# Fitting a helical minibinder to the molybdopterin synthase sulfur carrier subunit

How does a bundle of helices cover a surface that is partly greasy, partly acidic and partly bare backbone? This site on the molybdopterin synthase sulfur carrier subunit from Agaricomycotina combines all three across its strands, loops and C-terminal tail.

Target sequence: MALSQSITILYFAAASTSTGLTTETVPIPESGSLPLNDLPKILISRHPNASGLNDILESSQWSIDAEMVEEPERVVLKGGEEVAVICPVSGG

Starting binder, 85 residues: SLEDMFKELKNMLDKAAGYFTSEQARKIKRRYDEAYEAFKQGDKSETHIPLTLLQILLRKALKDDPELADKIVDFIERMKEELVQ

Here is the predicted structure of the unmutated complex.
Amino acid sequence: MALSQSITILYFAAASTSTGLTTETVPIPESGSLPLNDLPKILISRHPNASGLNDILESSQWSIDAEMVEEPERVVLKGGEEVAVICPVSGG
Amino acid sequence: SLEDMFKELKNMLDKAAGYFTSEQARKIKRRYDEAYEAFKQGDKSETHIPLTLLQILLRKALKDDPELADKIVDFIERMKEELVQ
Repeated sequence: MALSQSITILYFAAASTSTGLTTETVPIPESGSLPLNDLPKILISRHPNASGLNDILESSQWSIDAEMVEEPERVVLKGGEEVAVICPVSGG
Repeated sequence: SLEDMFKELKNMLDKAAGYFTSEQARKIKRRYDEAYEAFKQGDKSETHIPLTLLQILLRKALKDDPELADKIVDFIERMKEELVQ
């Protein structure tokens, strides 16, 4: 039994509304790693009916284990991380 | 008022403190203080982020009491909704 590693995604605000979820588990690929910049495409493909999710993810910041990510292009997920989508404040 | 909500949040965090390790308590206090200071400066973006980080920290610190975690996380969500009104 080759259970893949996984990460936990936390959704808030518009991202939660769009997906209908507060959290979900996403498996890490068989390669053993998942670049953070590849995660949005995976989330979109998992929620094809989530209107506006692409725009939400493009405008959002990320946190890993409750710390903000400054350089998402340098982040590679290995499993066990808690990744939050931090939506921007609506301007009204 | 949002000022009143910050006071109540502080009270809830103080009551929950028995669940926190020293490191968790320090991180929670830091994010609370950041949110409150940003609120006093009128900076909605700088208030919203630490409130969200608090929600994340509290889910972890209160994993053994999910009803309490839900109560405080939901309260913070209402604070975030009040912030954008």

Every structure and every shift in binding described here comes from calculation, and none from experiment.

At the start, the binder's third helix lays Ile49, Thr52, Leu53, Gln55, Ile56 and Leu57 across a patch formed by target Leu10, Phe12, Ala66, Met68, Ala84 and Ile86. From the second helix, binder Arg30 and Arg31 form salt bridges with target Glu67. Each variant is built on the best design so far, the incumbent, and compared with it.

## 1. Ser45Phe and Thr52Trp

This pair is predicted to be strongly deleterious. In the incumbent, binder Ser45 grazes target Val89, and Thr52 sits against target Phe12 and Ile86. The variant cannot be placed reliably on the target. Tryptophan may be too bulky for its spot, although either substitution could be responsible.

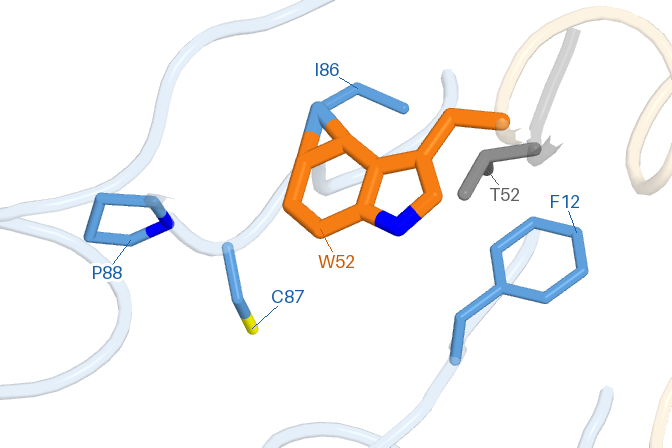
Thr52Trp near target Phe12 and Ile86, with the old side chain in gray, the new one in orange and target residues in blue. Each close-up shows one of several predicted models, with close polar atoms joined by dashes; the description keeps to bonds found in a majority of the models.

## 2. His48Tyr, Leu53Ala and Glu77Asp

The calculation heavily disfavors these substitutions. Beforehand, binder His48 rests on target Val89, Leu53 covers target Ala66 and Met68, and Glu77, on the fourth helix, skims target Ala13. Afterwards no dependable binding mode emerges. Losing leucine's nonpolar surface is a plausible cause, but it is not tested alone.

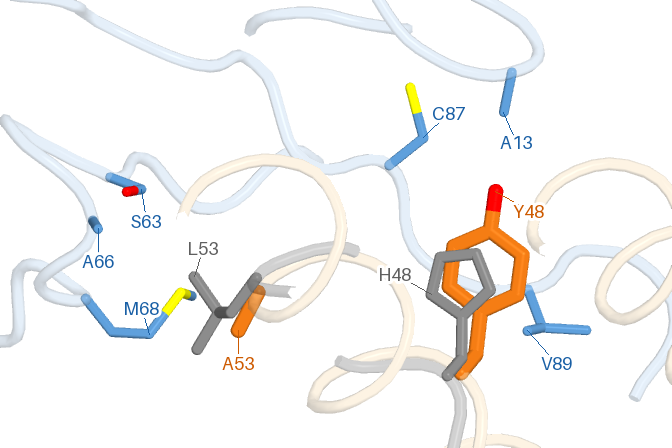
His48Tyr and Leu53Ala, with target Ala66, Met68, Cys87 and Val89.

## 3. His48Asn and Asp74Ser

This variant outperforms the starting design in silico. Binder Asn48 keeps histidine's contact with target Val89 and adds a hydrogen bond to the backbone of target Cys87. Binder position 74 has no lasting contact in either form. A short amide suits exposed backbone, so the new bond is the likelier explanation, though the pair is only tested together. Both substitutions enter the incumbent.

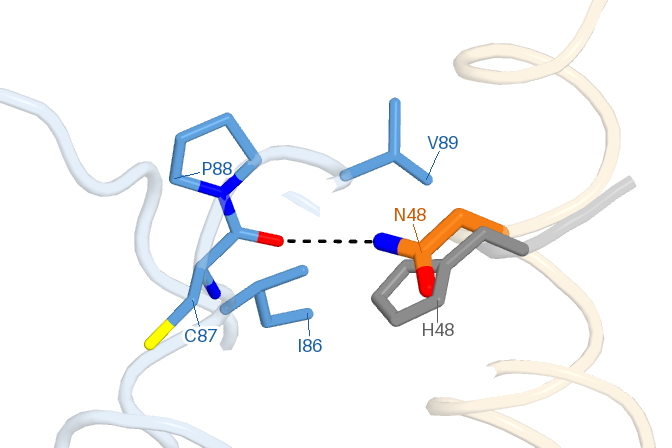
His48Asn beside target Cys87, Pro88 and Val89.

## 4. Ser45Gln

Ser45Gln is predicted to be neutral. Where the binder's serine only brushes target Val89, the longer glutamine lies against it and hydrogen bonds to its backbone. The added contacts look useful, yet bring no clear computed benefit, and serine stays.

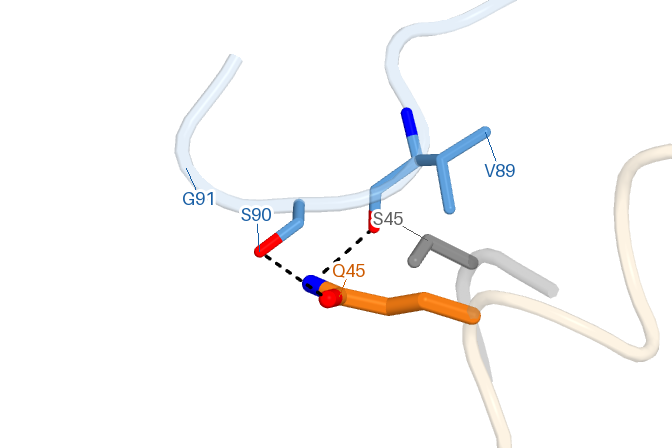
Ser45Gln with target Val89, Ser90 and Gly91.

## 5. Glu77Asp and Val84Ala

Shortening these fourth-helix side chains makes little difference to the calculation. Binder Asp77 loses glutamate's faint contact with target Ala13, while binder Ala84 skims target Val89 and Ser90 much as valine does. Both positions appear peripheral, and the incumbent is unchanged.

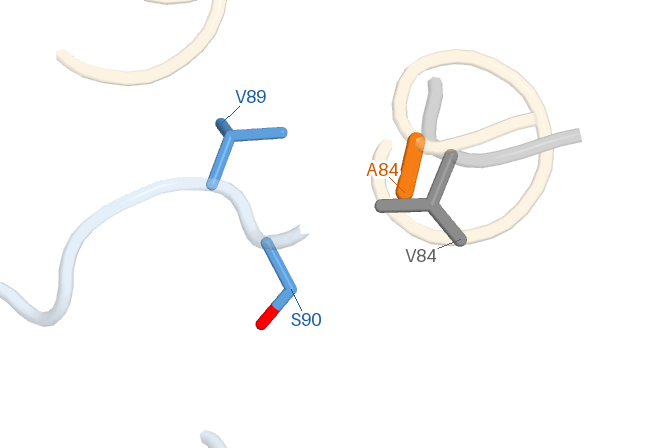
Binder Val84Ala near target Val89 and Ser90.

## 6. Arg31Val and Leu57Gln

Together, these are expected to hurt badly. In the incumbent, binder Arg31 pairs with target Glu67 and hydrogen bonds to the backbone of target Ala66, a residue that binder Leu57 also covers. The variant yields no trustworthy complex. Valine cannot make arginine's polar interactions, and glutamine puts an amide at a nonpolar contact, so both may contribute.

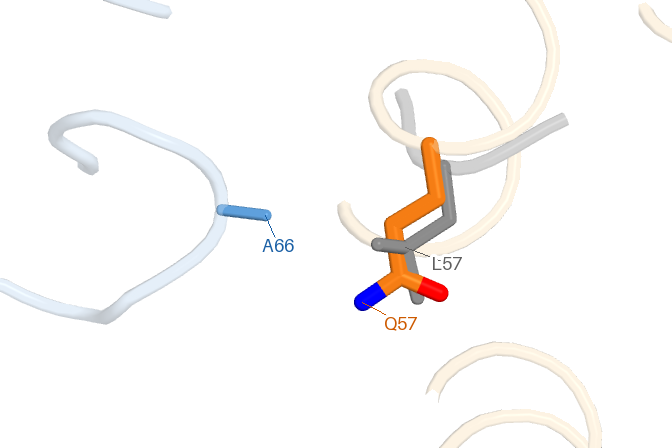
Leu57Gln next to target Ala66.

## 7. Arg31Leu

With Arg31Leu alone, the design is less likely to bind, by the model. Leucine makes no persistent contact, so arginine's bonds to target Ala66 and Glu67 disappear, and binder Leu57 slips off Ala66 too. Binder Lys27 picks up a salt bridge to target Glu67, apparently without making up the loss. This suggests that Arg31 supplies positioning as well as charge, and it is retained.

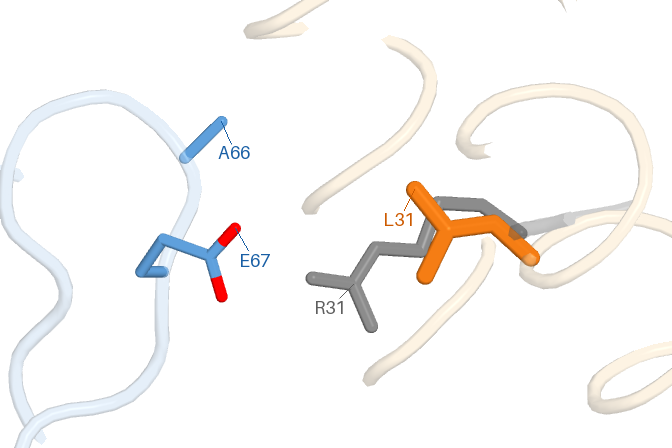
Arg31Leu with target Ala66 and Glu67.

## 8. Arg30Tyr and Gln55Arg

The variant underperforms by a wide margin in silico. Binder Arg30 has only a glancing contact with target Glu67 in this incumbent, whereas Gln55 leans on target Phe12. No reliable arrangement is found after the change. A long cationic side chain may fit poorly beside Phe12, but the tyrosine cannot be ruled out.

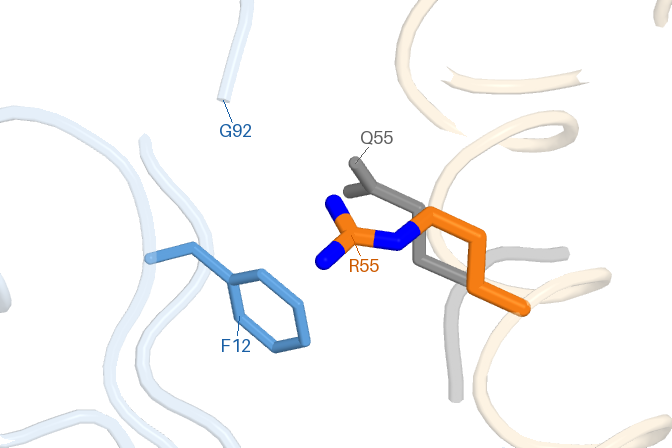
Gln55Arg with target Phe12 and Gly92.

## 9. Arg30His and Leu57Ile

These substitutions are neither favored nor disfavored by the calculation. Binder His30 loses touch with target Glu67, Ile57 meets target Ala66 more lightly than leucine does, and binder Arg31 loses its hydrogen bond to the Ala66 backbone. Arg30 therefore seems dispensable, and a little loosening around Ala66 tolerable. Neither substitution is kept.

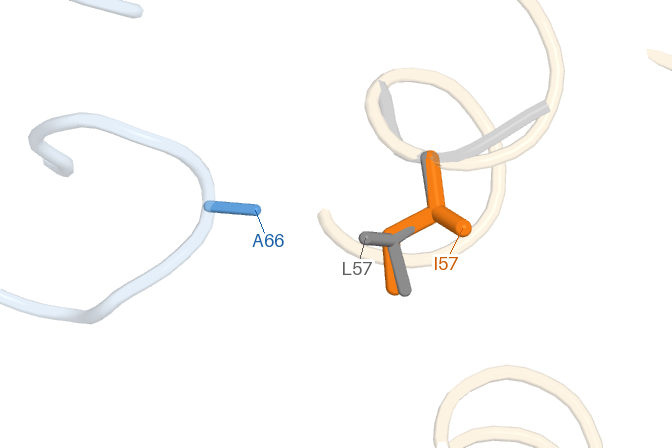
Leu57Ile next to target Ala66.

## 10. Arg31His, Ile56Val and Lys80Ala

The combination is predicted to be deleterious. Binder His31 merely grazes target Ala66 and lacks the salt bridge to Glu67. Binder Val56 still covers target Leu10, Phe12 and Ala66 but no longer reaches target Ala84, and binder Ala80 gives up a faint contact with Phe12. The result agrees with Arg31Leu, although the smaller side chain at 56 may add to the cost.

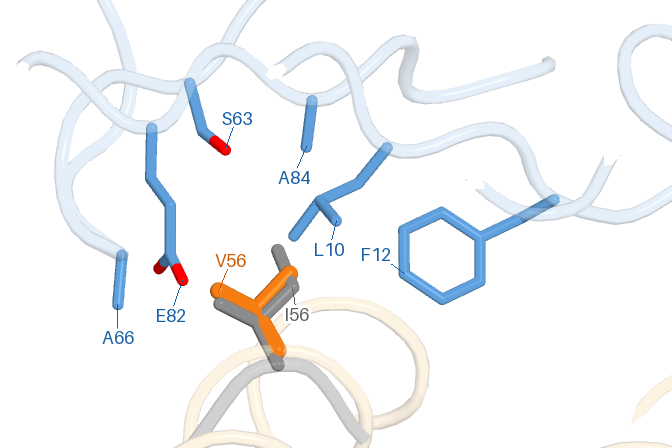
Ile56Val among target Leu10, Phe12, Ala66 and Ala84.

## 11. Thr52Val, Gln55Glu and Val84Ala

This set is expected to help. Binder Val52 keeps threonine's contacts with target Phe12 and Ile86, and Glu55 stays against Phe12. Binder Ala84 skims target Val89 but no longer Ser90, while binder Ile56 loses its contact with target Ala84.

No new contact explains the gain. Valine resembles threonine with a methyl in place of the hydroxyl, so it may be easier to bury between nonpolar residues, but its effect is not isolated. All three substitutions are carried forward.

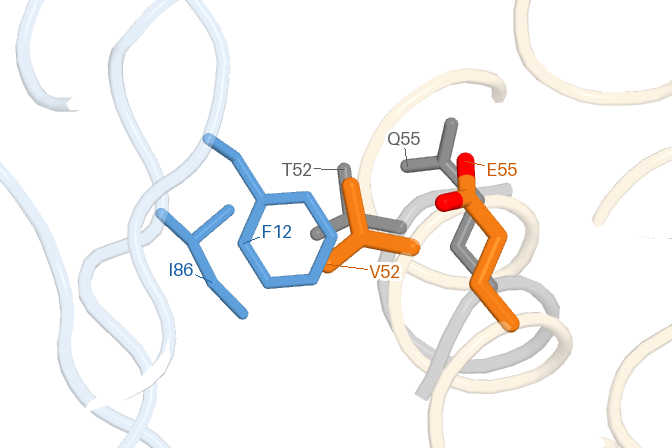
Thr52Val and Gln55Glu with target Phe12 and Ile86.

## 12. Ala84Leu

Ala84Leu performs on a par with the incumbent in silico. The binder's leucine settles against target Val89, which alanine hardly reaches. Extra nonpolar contact at this edge seems to count for little, so alanine remains.

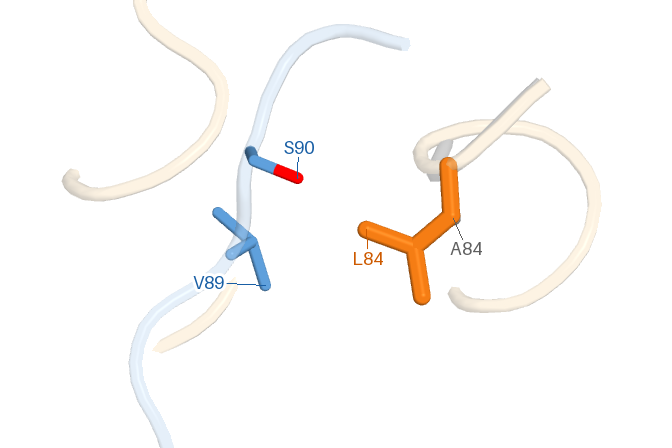
Binder Ala84Leu near target Val89 and Ser90.

## 13. Ile49Thr and Lys80Ile

By the model, this variant is about as likely to bind as the incumbent. Binder Thr49 preserves isoleucine's contact with target Met68, perhaps because both are branched near the backbone. Binder Ile80 drops lysine's marginal contact with target Phe12. The pair is not adopted.

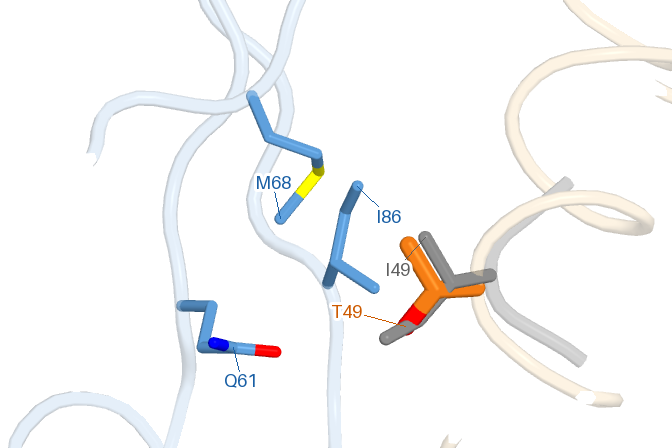
Ile49Thr with target Gln61, Met68 and Ile86.

## 14. Ser45Gln

On the present incumbent, Ser45Gln is favored by the calculation. In place of serine's light touch on target Val89, binder Gln45 hydrogen bonds to that residue's backbone and to target Gln61, and rests on target Pro88.

The same substitution is neutral in variant 4, where the Gln61 and Pro88 contacts are absent. The substitutions adopted since may seat the helix differently, which shows why a neutral result can be worth revisiting in a new background. Gln45 joins the incumbent.

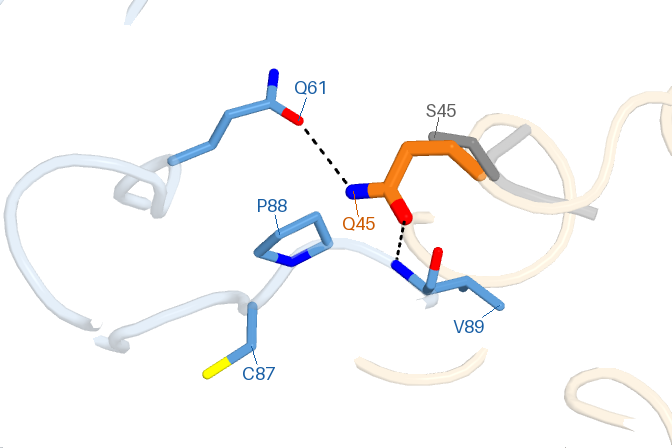
Ser45Gln with target Gln61, Pro88 and Val89.

## 15. Ile56Val and Lys60Tyr

These third-helix substitutions are predicted to be severely deleterious. Binder Val56 touches target Leu10, Phe12 and Ala66, as isoleucine does. Binder Tyr60, however, loses lysine's salt bridge to target Glu82 and finds no replacement. The missing charge pair is the most visible cause, but both variants containing Ile56Val fare poorly, so it may share the blame.

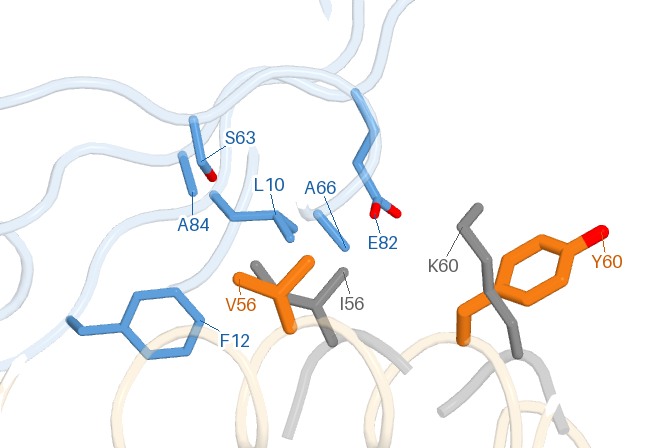
Ile56Val and Lys60Tyr with target Leu10, Phe12, Ala66 and Glu82.

## 16. Pro50Ala and Ile76Val

The model makes this variant more likely to bind. Neither binder position has a sustained target contact before or after. Elsewhere, binder Gln45 gains packing against target Val89 as binder Lys44 loses it, which does not readily explain the result. Proline lacks the backbone hydrogen that helices use for bonding, so alanine may make the third helix more regular, though Val76 could also matter. Both are kept.

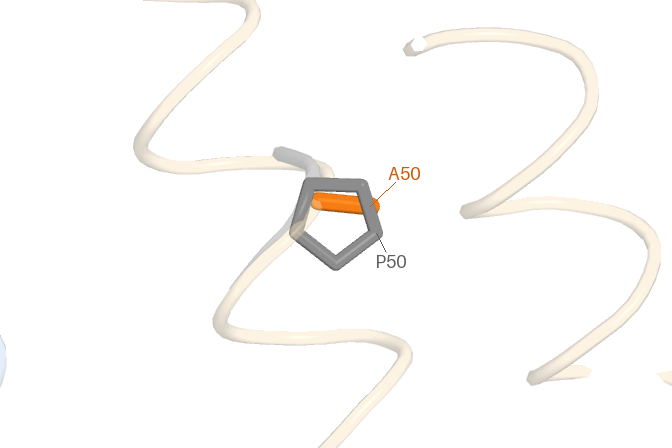
Pro50Ala, with no target residue near enough to be drawn.

## 17. Leu83Tyr

Leu83Tyr is expected to hurt greatly. On the binder's fourth helix, leucine just reaches target Val89, whereas tyrosine has no stable contact. Binder Gln45 also shifts, leaving target Pro88 and regaining a hydrogen bond to target Gln61. These small changes hardly account for so large an effect, and the ring may instead disturb the binder's own packing. Leucine stays.

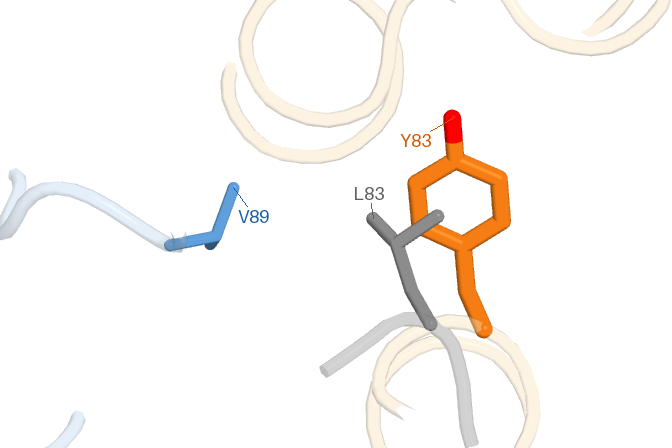
Leu83Tyr near target Val89.

## The resulting design and what the target wants

The best design is variant 16, which far outperforms the start in silico and has a confidently predicted interface. It carries Ser45Gln, His48Asn, Pro50Ala, Thr52Val, Gln55Glu, Asp74Ser, Ile76Val and Val84Ala.

Final sequence: SLEDMFKELKNMLDKAAGYFTSEQARKIKRRYDEAYEAFKQGDKQETNIALVLLEILLRKALKDDPELADKIVSFVERMKEELAQ

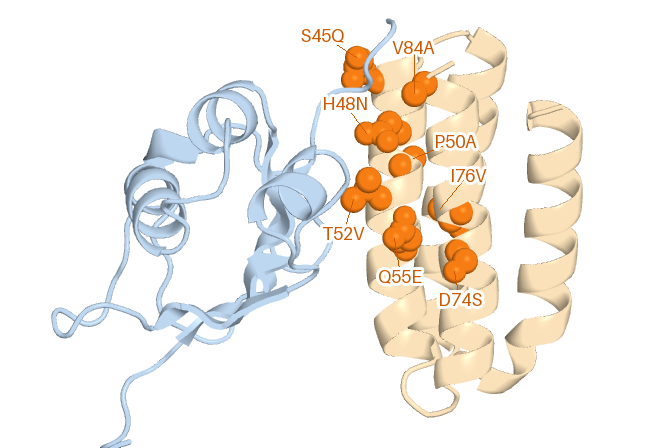
The whole final complex, with the target in pale blue, the binder in pale orange and side chains that differ from the start as orange spheres.

The predictions favor a third helix with a closely fitted aliphatic face. Binder Val52 lies on target Phe12 and Ile86, Leu53 on target Ala66 and Met68, Ile56 on target Leu10 and Phe12, and Leu57 on target Ala66. Alongside, binder Glu55 flanks Phe12, and position 49 meets target Met68 with either isoleucine or threonine.

Around that face, they favor positive charges opposite the target's acids, with binder Arg31 at target Glu67 and binder Lys60 at target Glu82. Along the tail they favor amides, with binder Gln45 and Asn48 bonding to the backbone of target Val89 and Cys87, respectively.

The clearest predicted liabilities are leucine in place of binder Arg31 and tyrosine at binder position 83. Combined substitutions also argue, less specifically, against large aromatics at binder positions 45, 48, 52 and 60, smaller side chains at 53 and 56, arginine at 55 and glutamine at 57.